Scientist: The target is the toxin HicA from Bacillota: MPSWSDLENFLKRDGWVLVRQNGRDKLYEKTLPDGVVLRTAVSKGTGEIGKGLFNRILKQQLRTNKEYFNSKK

The starting nanobody, numbered sequentially along its chain, is: QVQLQESGGGLVQPGGSLRLSCAASGRLGSYYTMSWFRQAPGKEREFVAVAGSLGGNTFYADSVQGRFTVSRDDAKNTVYLQMNSLKPEDTAVYYCAIRDYGGRRGGETYWGQGTQVTVSS

The two are predicted to dock like this:
Amino acid sequence: MPSWSDLENFLKRDGWVLVRQNGRDKLYEKTLPDGVVLRTAVSKGTGEIGKGLFNRILKQQLRTNKEYFNSKK
Amino acid sequence: QVQLQESGGGLVQPGGSLRLSCAASGRLGSYYTMSWFRQAPGKEREFVAVAGSLGGNTFYADSVQGRFTVSRDDAKNTVYLQMNSLKPEDTAVYYCAIRDYGGRRGGETYWGQGTQVTVSS
């Protein structure tokens, strides 16, 4: 499973920008051409992302698939 | 209330350069992102470039990578888009968008009115 660092690398390579940091999390956003804003959070920890959580992040927050994610991580 | 004013658009020959500016009037917070979008006649608006607030990451659309550079002058509340090696397909109205994260909740997004860039021989 990908790490939080893998997620952050993907975000930086897919047009997401860091917009806020707090104690445990970094908040990333991507503004789509129609003005819609996508949001996701990256834990500052070093561990792997749990399988269920990662699948939700991919589908619900990133609106992408595992193949595309792996191509940019 | 923040208002954005784009400037620097114009008519230029292929291979030429332009520098767009987007000046914010009003008060921005310490954390804001700056984006450029463009819309050609008969086409949907498309992403061009973004400058992030924290850590300063940038990202460019594939079509402009290596030719355009986004930068910020925070002392003047101004963002720039340096456009080099311009091509006819870069012809569009260019829009500045600023998203201010200075509040407790999510950010507010401010849009400029747009500036025309025309690349024609």

Colleague: Every structure and binding effect we discuss is computed, not measured.

Scientist: Round one is N57G/F59I, in the binder's CDR2. Asn57 touches target Val17 and hydrogen-bonds to the Trp16 backbone, while Phe59 lies against Asp14 and Gly15. Is the variant predicted to bind less or more avidly?

Colleague: Less avidly, with no reliable placement on the target. Losing either the hydrogen bond or the flat ring could be responsible. The starting design remains our reference.

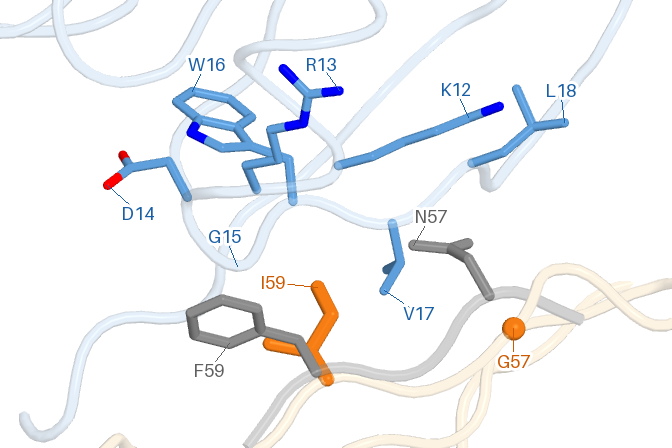
N57G/F59I overlaid on the reference pose near target Asp14 to Val17, with old side chains gray, new ones orange and target residues blue. Here and below, any dashes link polar atoms that lie close in one sampled model; the text follows the consensus of the predictions, so the two can differ.

Scientist: In A51V/Y101H, CDR2's Ala51 has no lasting contact, while CDR3's Tyr101 touches target Val19 and hydrogen-bonds to Glu29. What's the predicted outcome?

Colleague: An improvement, so this becomes the reference. His101 keeps both interactions with a smaller ring, and Val51 makes no regular contact. Framework Arg45 and Trp111 now reach target Pro33 and Gly35, respectively. The nanobody may sit more snugly, but neither substitution can take the credit alone.

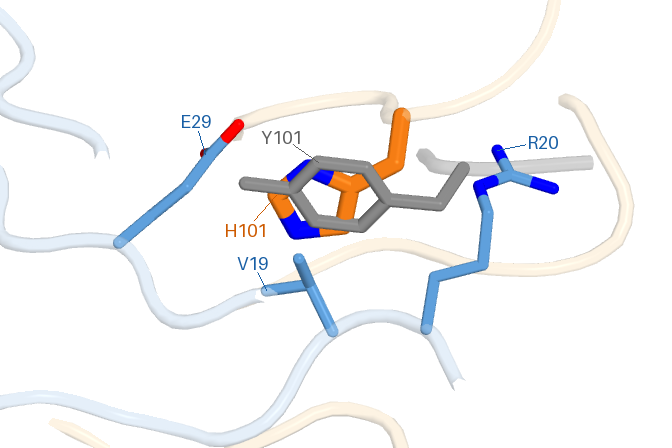
Y101H beside target Val19, Arg20 and Glu29.

Scientist: Binder Arg99, in CDR3, forms a salt bridge with target Glu29 and touches Val37, but sits near the similarly charged Arg39. Would we expect better or worse binding after R99M?

Colleague: Worse, with no dependable pose. Methionine may keep much of arginine's bulk while offering the nearby charges no polar partner.

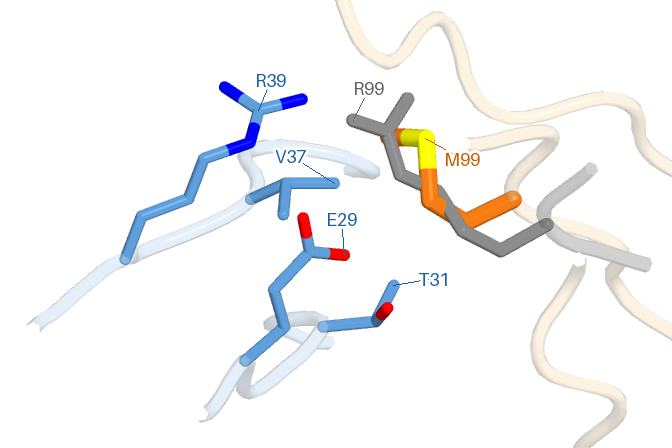
R99M among target Glu29, Thr31, Val37 and Arg39.

Scientist: CDR2's Gly52 only grazes target Val17. Is G52V modelled to bind less or more avidly than the reference?

Colleague: Much less avidly, and it finds no convincing pose. A branched side chain probably crowds this spot or distorts the loop.

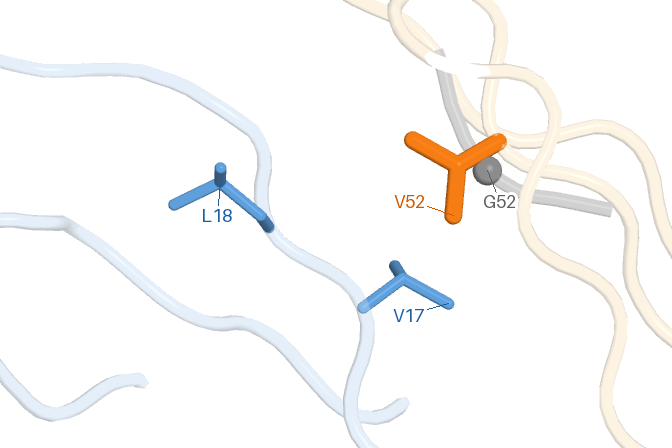
G52V overlaid on the reference pose by target Val17 and Leu18.

Scientist: Next door, binder Ser53 brushes target Leu18 and Val19. What's the computed outcome of S53P?

Colleague: A large improvement, and we carry it forward. Pro53 rests against Val19, although binder His101 loses its hydrogen bond to Glu29. Proline's nonpolar ring suits a valine surface and may also stiffen CDR2 in a useful shape.

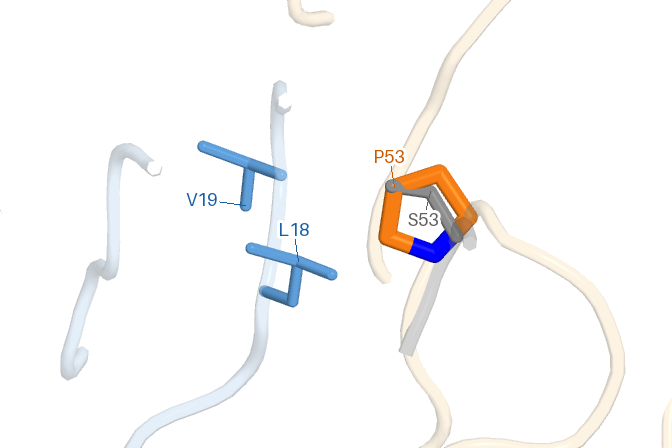
S53P beside target Leu18 and Val19.

Scientist: CDR3's Gly107 has no consistent target contact. Should binding be better or worse after G107V?

Colleague: Worse, by prediction. Val107 skims target Arg39. Some contacts appear elsewhere, but framework Phe37 loses target Leu32 and Pro33, and Arg45 also loses Pro33. That weakened framework patch may be the cost.

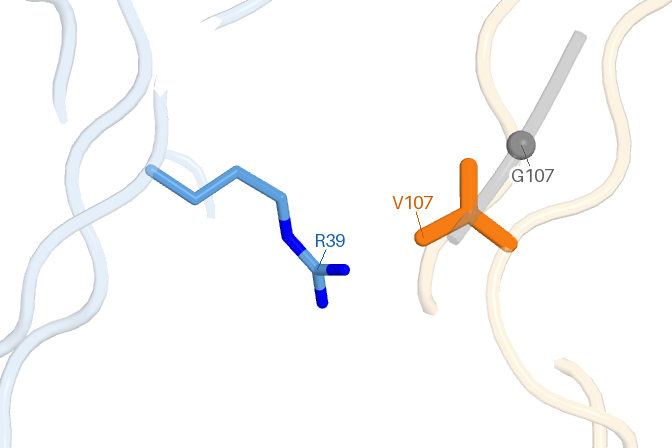
G107V near target Arg39.

Scientist: Binder Phe59 now covers target Arg13, Asp14 and Gly15. Does F59M bind less or more avidly in the model?

Colleague: Far less avidly. Met59 touches Gly15 and Lys30, leaving Arg13 and Asp14, and the framework again loses its hold on Leu32 and Pro33. A flat ring probably covers the exposed backbone around Gly15 better than a flexible chain does.

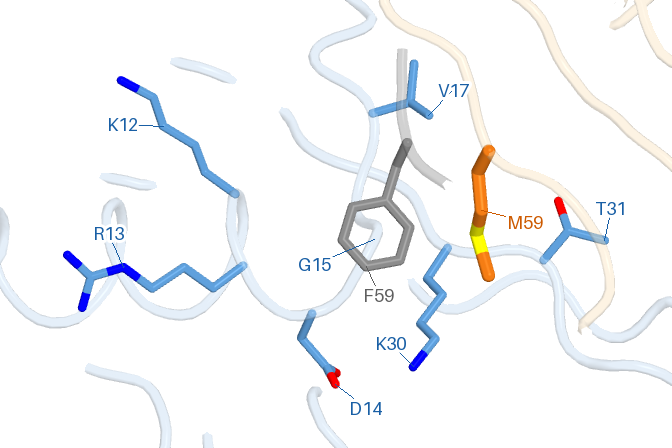
F59M with target Arg13 to Gly15 and Lys30.

Scientist: In CDR2, Leu54 lies against target Leu18 and Val19, and Asn57 against Val17. What's the predicted outcome of L54F/N57F?

Colleague: A large reduction, with no trustworthy pose. Two rings may be too bulky against this strand, though either one alone could be at fault.

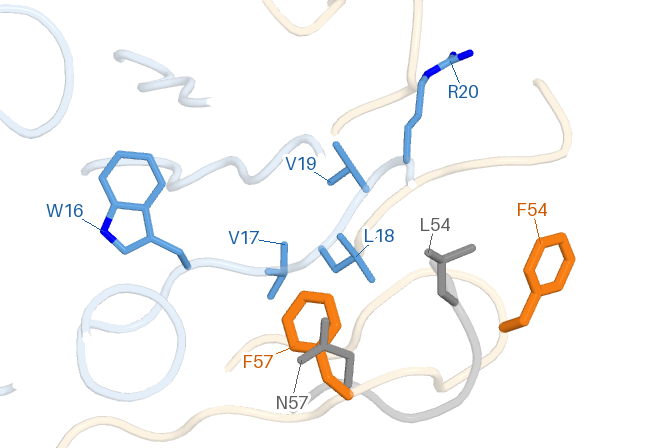
L54F/N57F overlaid on the reference pose along target Trp16 to Arg20.

Scientist: Binder Arg99 still pairs with target Glu29, touches Val37 and sits near Arg39. Would predicted binding be better or worse after R99S?

Colleague: Better, making this the reference. Ser99 hydrogen-bonds to target Thr31. Binder Thr109 gains a hydrogen bond to the Gly35 backbone and Tyr31 reaches Arg20, while His101 leaves Val19. So the salt bridge is dispensable. Methionine also removed the charge and fared worse, which suggests that being small and polar is what helps.

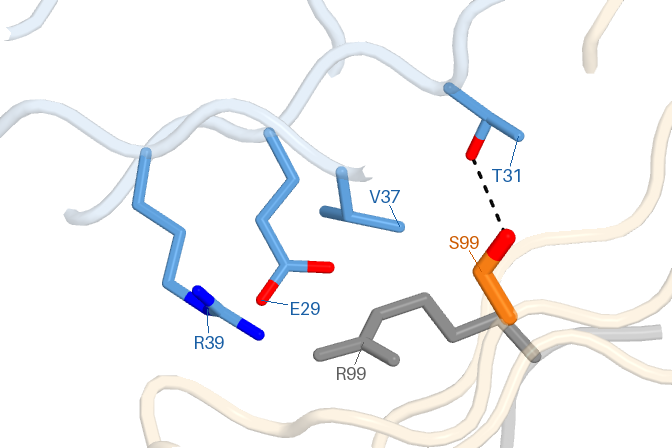
R99S among target Glu29, Thr31, Val37 and Arg39.

Scientist: CDR1's Tyr31 leans on target Val19 and Arg20. Is Y31G expected to bind less or more avidly?

Colleague: About equally, so we keep the tyrosine. Gly31 scarcely reaches Val19, while binder Asn57 picks up Val17. The ring's contacts apparently add little or are easily offset.

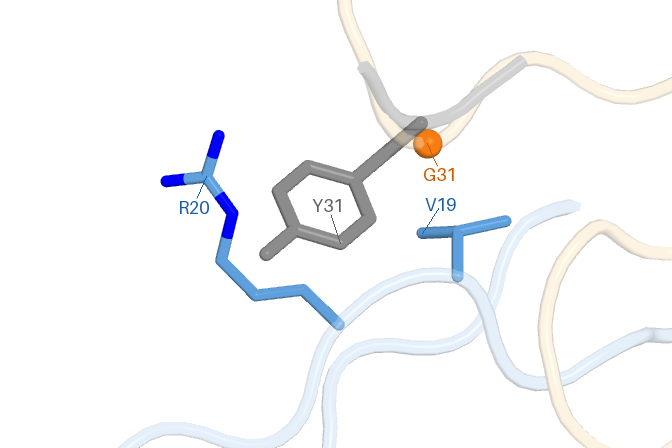
Y31G beside target Val19 and Arg20.

Scientist: Binder Pro53 sits on target Val19. What's the modelled outcome of reverting it with P53S?

Colleague: A large reduction, even though Ser53 hydrogen-bonds to the Val19 backbone. That bond evidently cannot replace proline's nonpolar contact or rigidity.

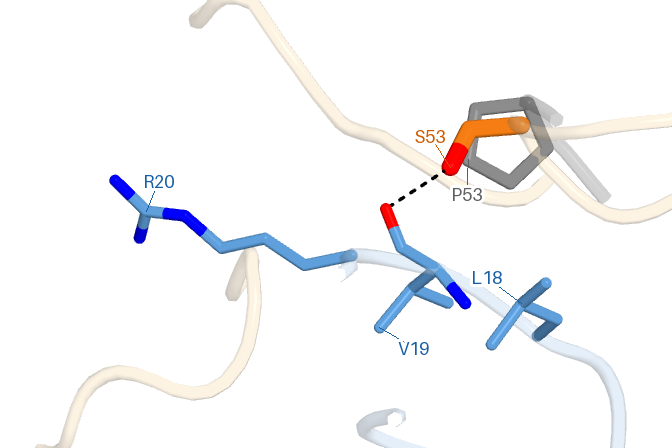
P53S beside target Leu18, Val19 and Arg20.

Scientist: Y31G/G107V removes the binder ring on target Val19 and Arg20 and enlarges a glycine with no regular contact. Better or worse, as computed?

Colleague: Neither, it should be similar, and the reference stands. Gly31 grazes Val19, Val107 meets Val37 and Arg39, and binder Asn57 hydrogen-bonds to the Leu18 backbone. Valine's earlier cost may depend on context, since binder positions 31 and 99 both differ now.

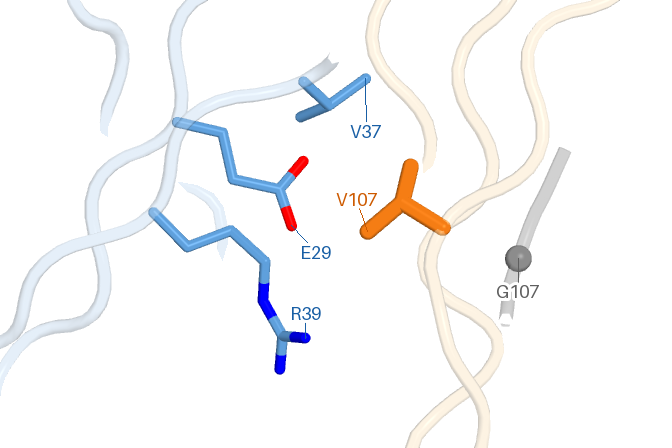
G107V near target Glu29, Val37 and Arg39.

Scientist: CDR3's Gly103 hydrogen-bonds through its backbone to target Glu29. Is G103R predicted to bind less or more avidly?

Colleague: About equally, so Gly103 stays. Arg103 finds no lasting partner, and the lost bond seems to matter little.

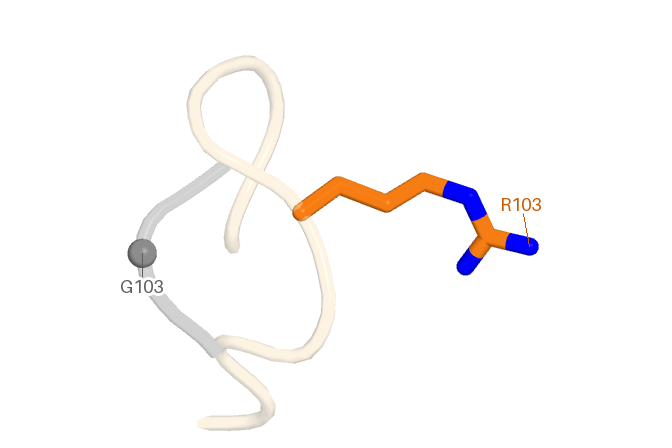
G103R with the reference overlaid on the new pose and no target residue close enough to draw.

Scientist: Binder Leu54 spans target Leu18 to Arg20, and Phe59 spans Arg13 to Gly15. What's the expected outcome of L54R/F59Y?

Colleague: A large reduction, without a credible pose. Arg54 might be repelled by target Arg20, or tyrosine's hydroxyl might not fit. The pair leaves that unresolved.

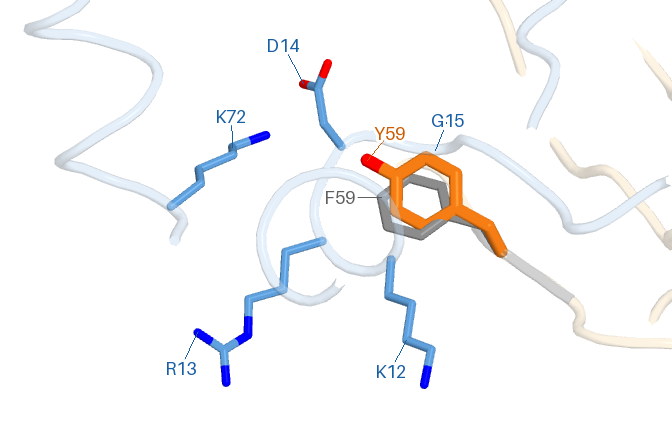
F59Y overlaid on the reference pose near target Lys12 to Gly15 and Lys72.

Scientist: Would the model have binding better or worse after G103Q, which again replaces the binder glycine bonded to target Glu29?

Colleague: Neither, so the reference holds. Gln103 just reaches Arg39, and binder Asn57 gains contacts with Val17 and the Leu18 backbone. This part of CDR3 appears tolerant.

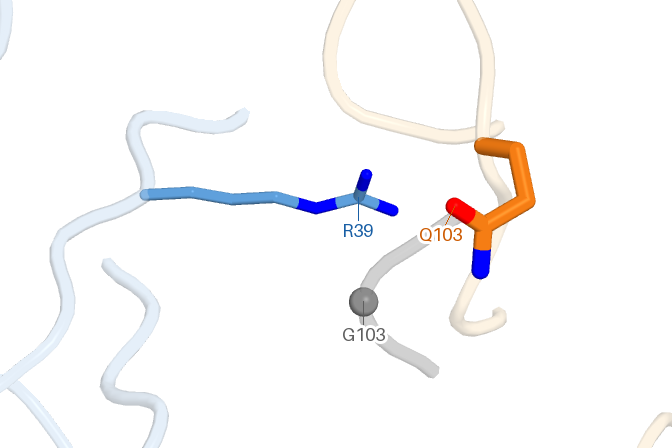
G103Q near target Arg39, with the reference overlaid on the new pose.

Scientist: F59G removes the binder's ring from target Arg13, Asp14 and Gly15. Less or more avid, by prediction?

Colleague: Much less avid. Gly59 hardly reaches Gly15 and Val17, and the nanobody shifts, with framework Phe47 taking over from Phe37 at target Pro33. The ring at 59 probably helps set the whole orientation.

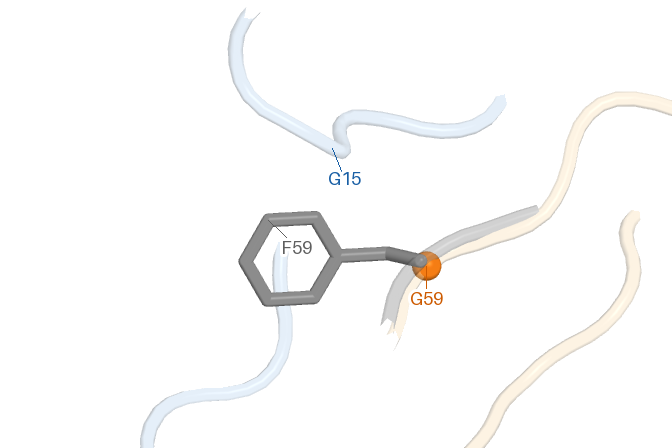
F59G near target Gly15, with the reference overlaid on the new pose.

Scientist: Binder Tyr31 touches target Val19 and Arg20, and CDR3's Gly102 hydrogen-bonds through its backbone to Arg20. What's the computed outcome of Y31G/G102L?

Colleague: No meaningful shift, so neither is kept. Both new residues lack regular target contacts, suggesting that the old interactions are peripheral.

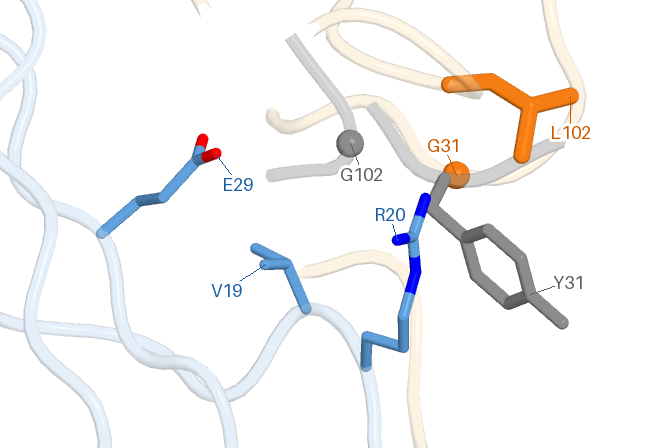
Y31G/G102L near target Val19, Arg20 and Glu29.

Scientist: Which design comes out best overall?

Colleague: The one carrying A51V/S53P/R99S/Y101H, which has a confidently modelled interface and is predicted to bind far better than the start: QVQLQESGGGLVQPGGSLRLSCAASGRLGSYYTMSWFRQAPGKEREFVAVVGPLGGNTFYADSVQGRFTVSRDDAKNTVYLQMNSLKPEDTAVYYCAISDHGGRRGGETYWGQGTQVTVSS

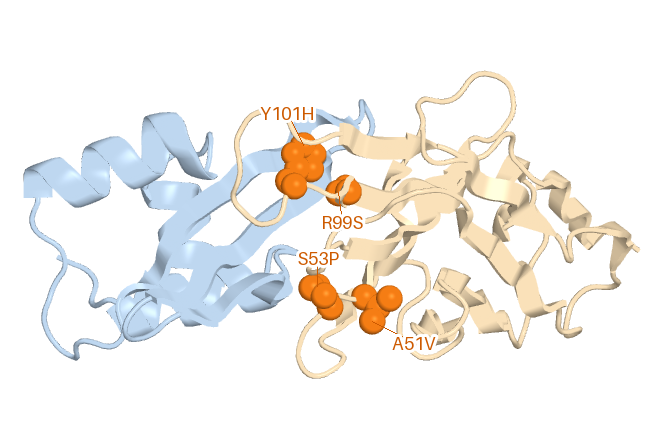
The final complex, with the target pale blue, the binder pale orange and side chains that differ from the start as orange spheres.

Scientist: So what does this target want from a binder?

Colleague: The predictions favor close, largely nonpolar contact from CDR2: proline at 53 on target Val19, phenylalanine at 59 over Arg13 to Gly15, and glycine left at 52. Leu54 and Asn57 are worth keeping, though they change only in paired substitutions. Framework Phe37, Arg45 and Trp111 cover the target's Thr31 to Gly35 stretch, and losing contact there accompanies several setbacks.

In CDR3, they favor a small polar residue at 99, facing target Thr31. His101, which arrives together with Val51, ends up against Val37 and hydrogen-bonded to Arg39. Binder positions 31, 102 and 103 look tolerant but offer no gain. The predictions argue against methionine at 99, added bulk at 52, giving up the ring at 59, and trading Pro53 for a hydrogen bond.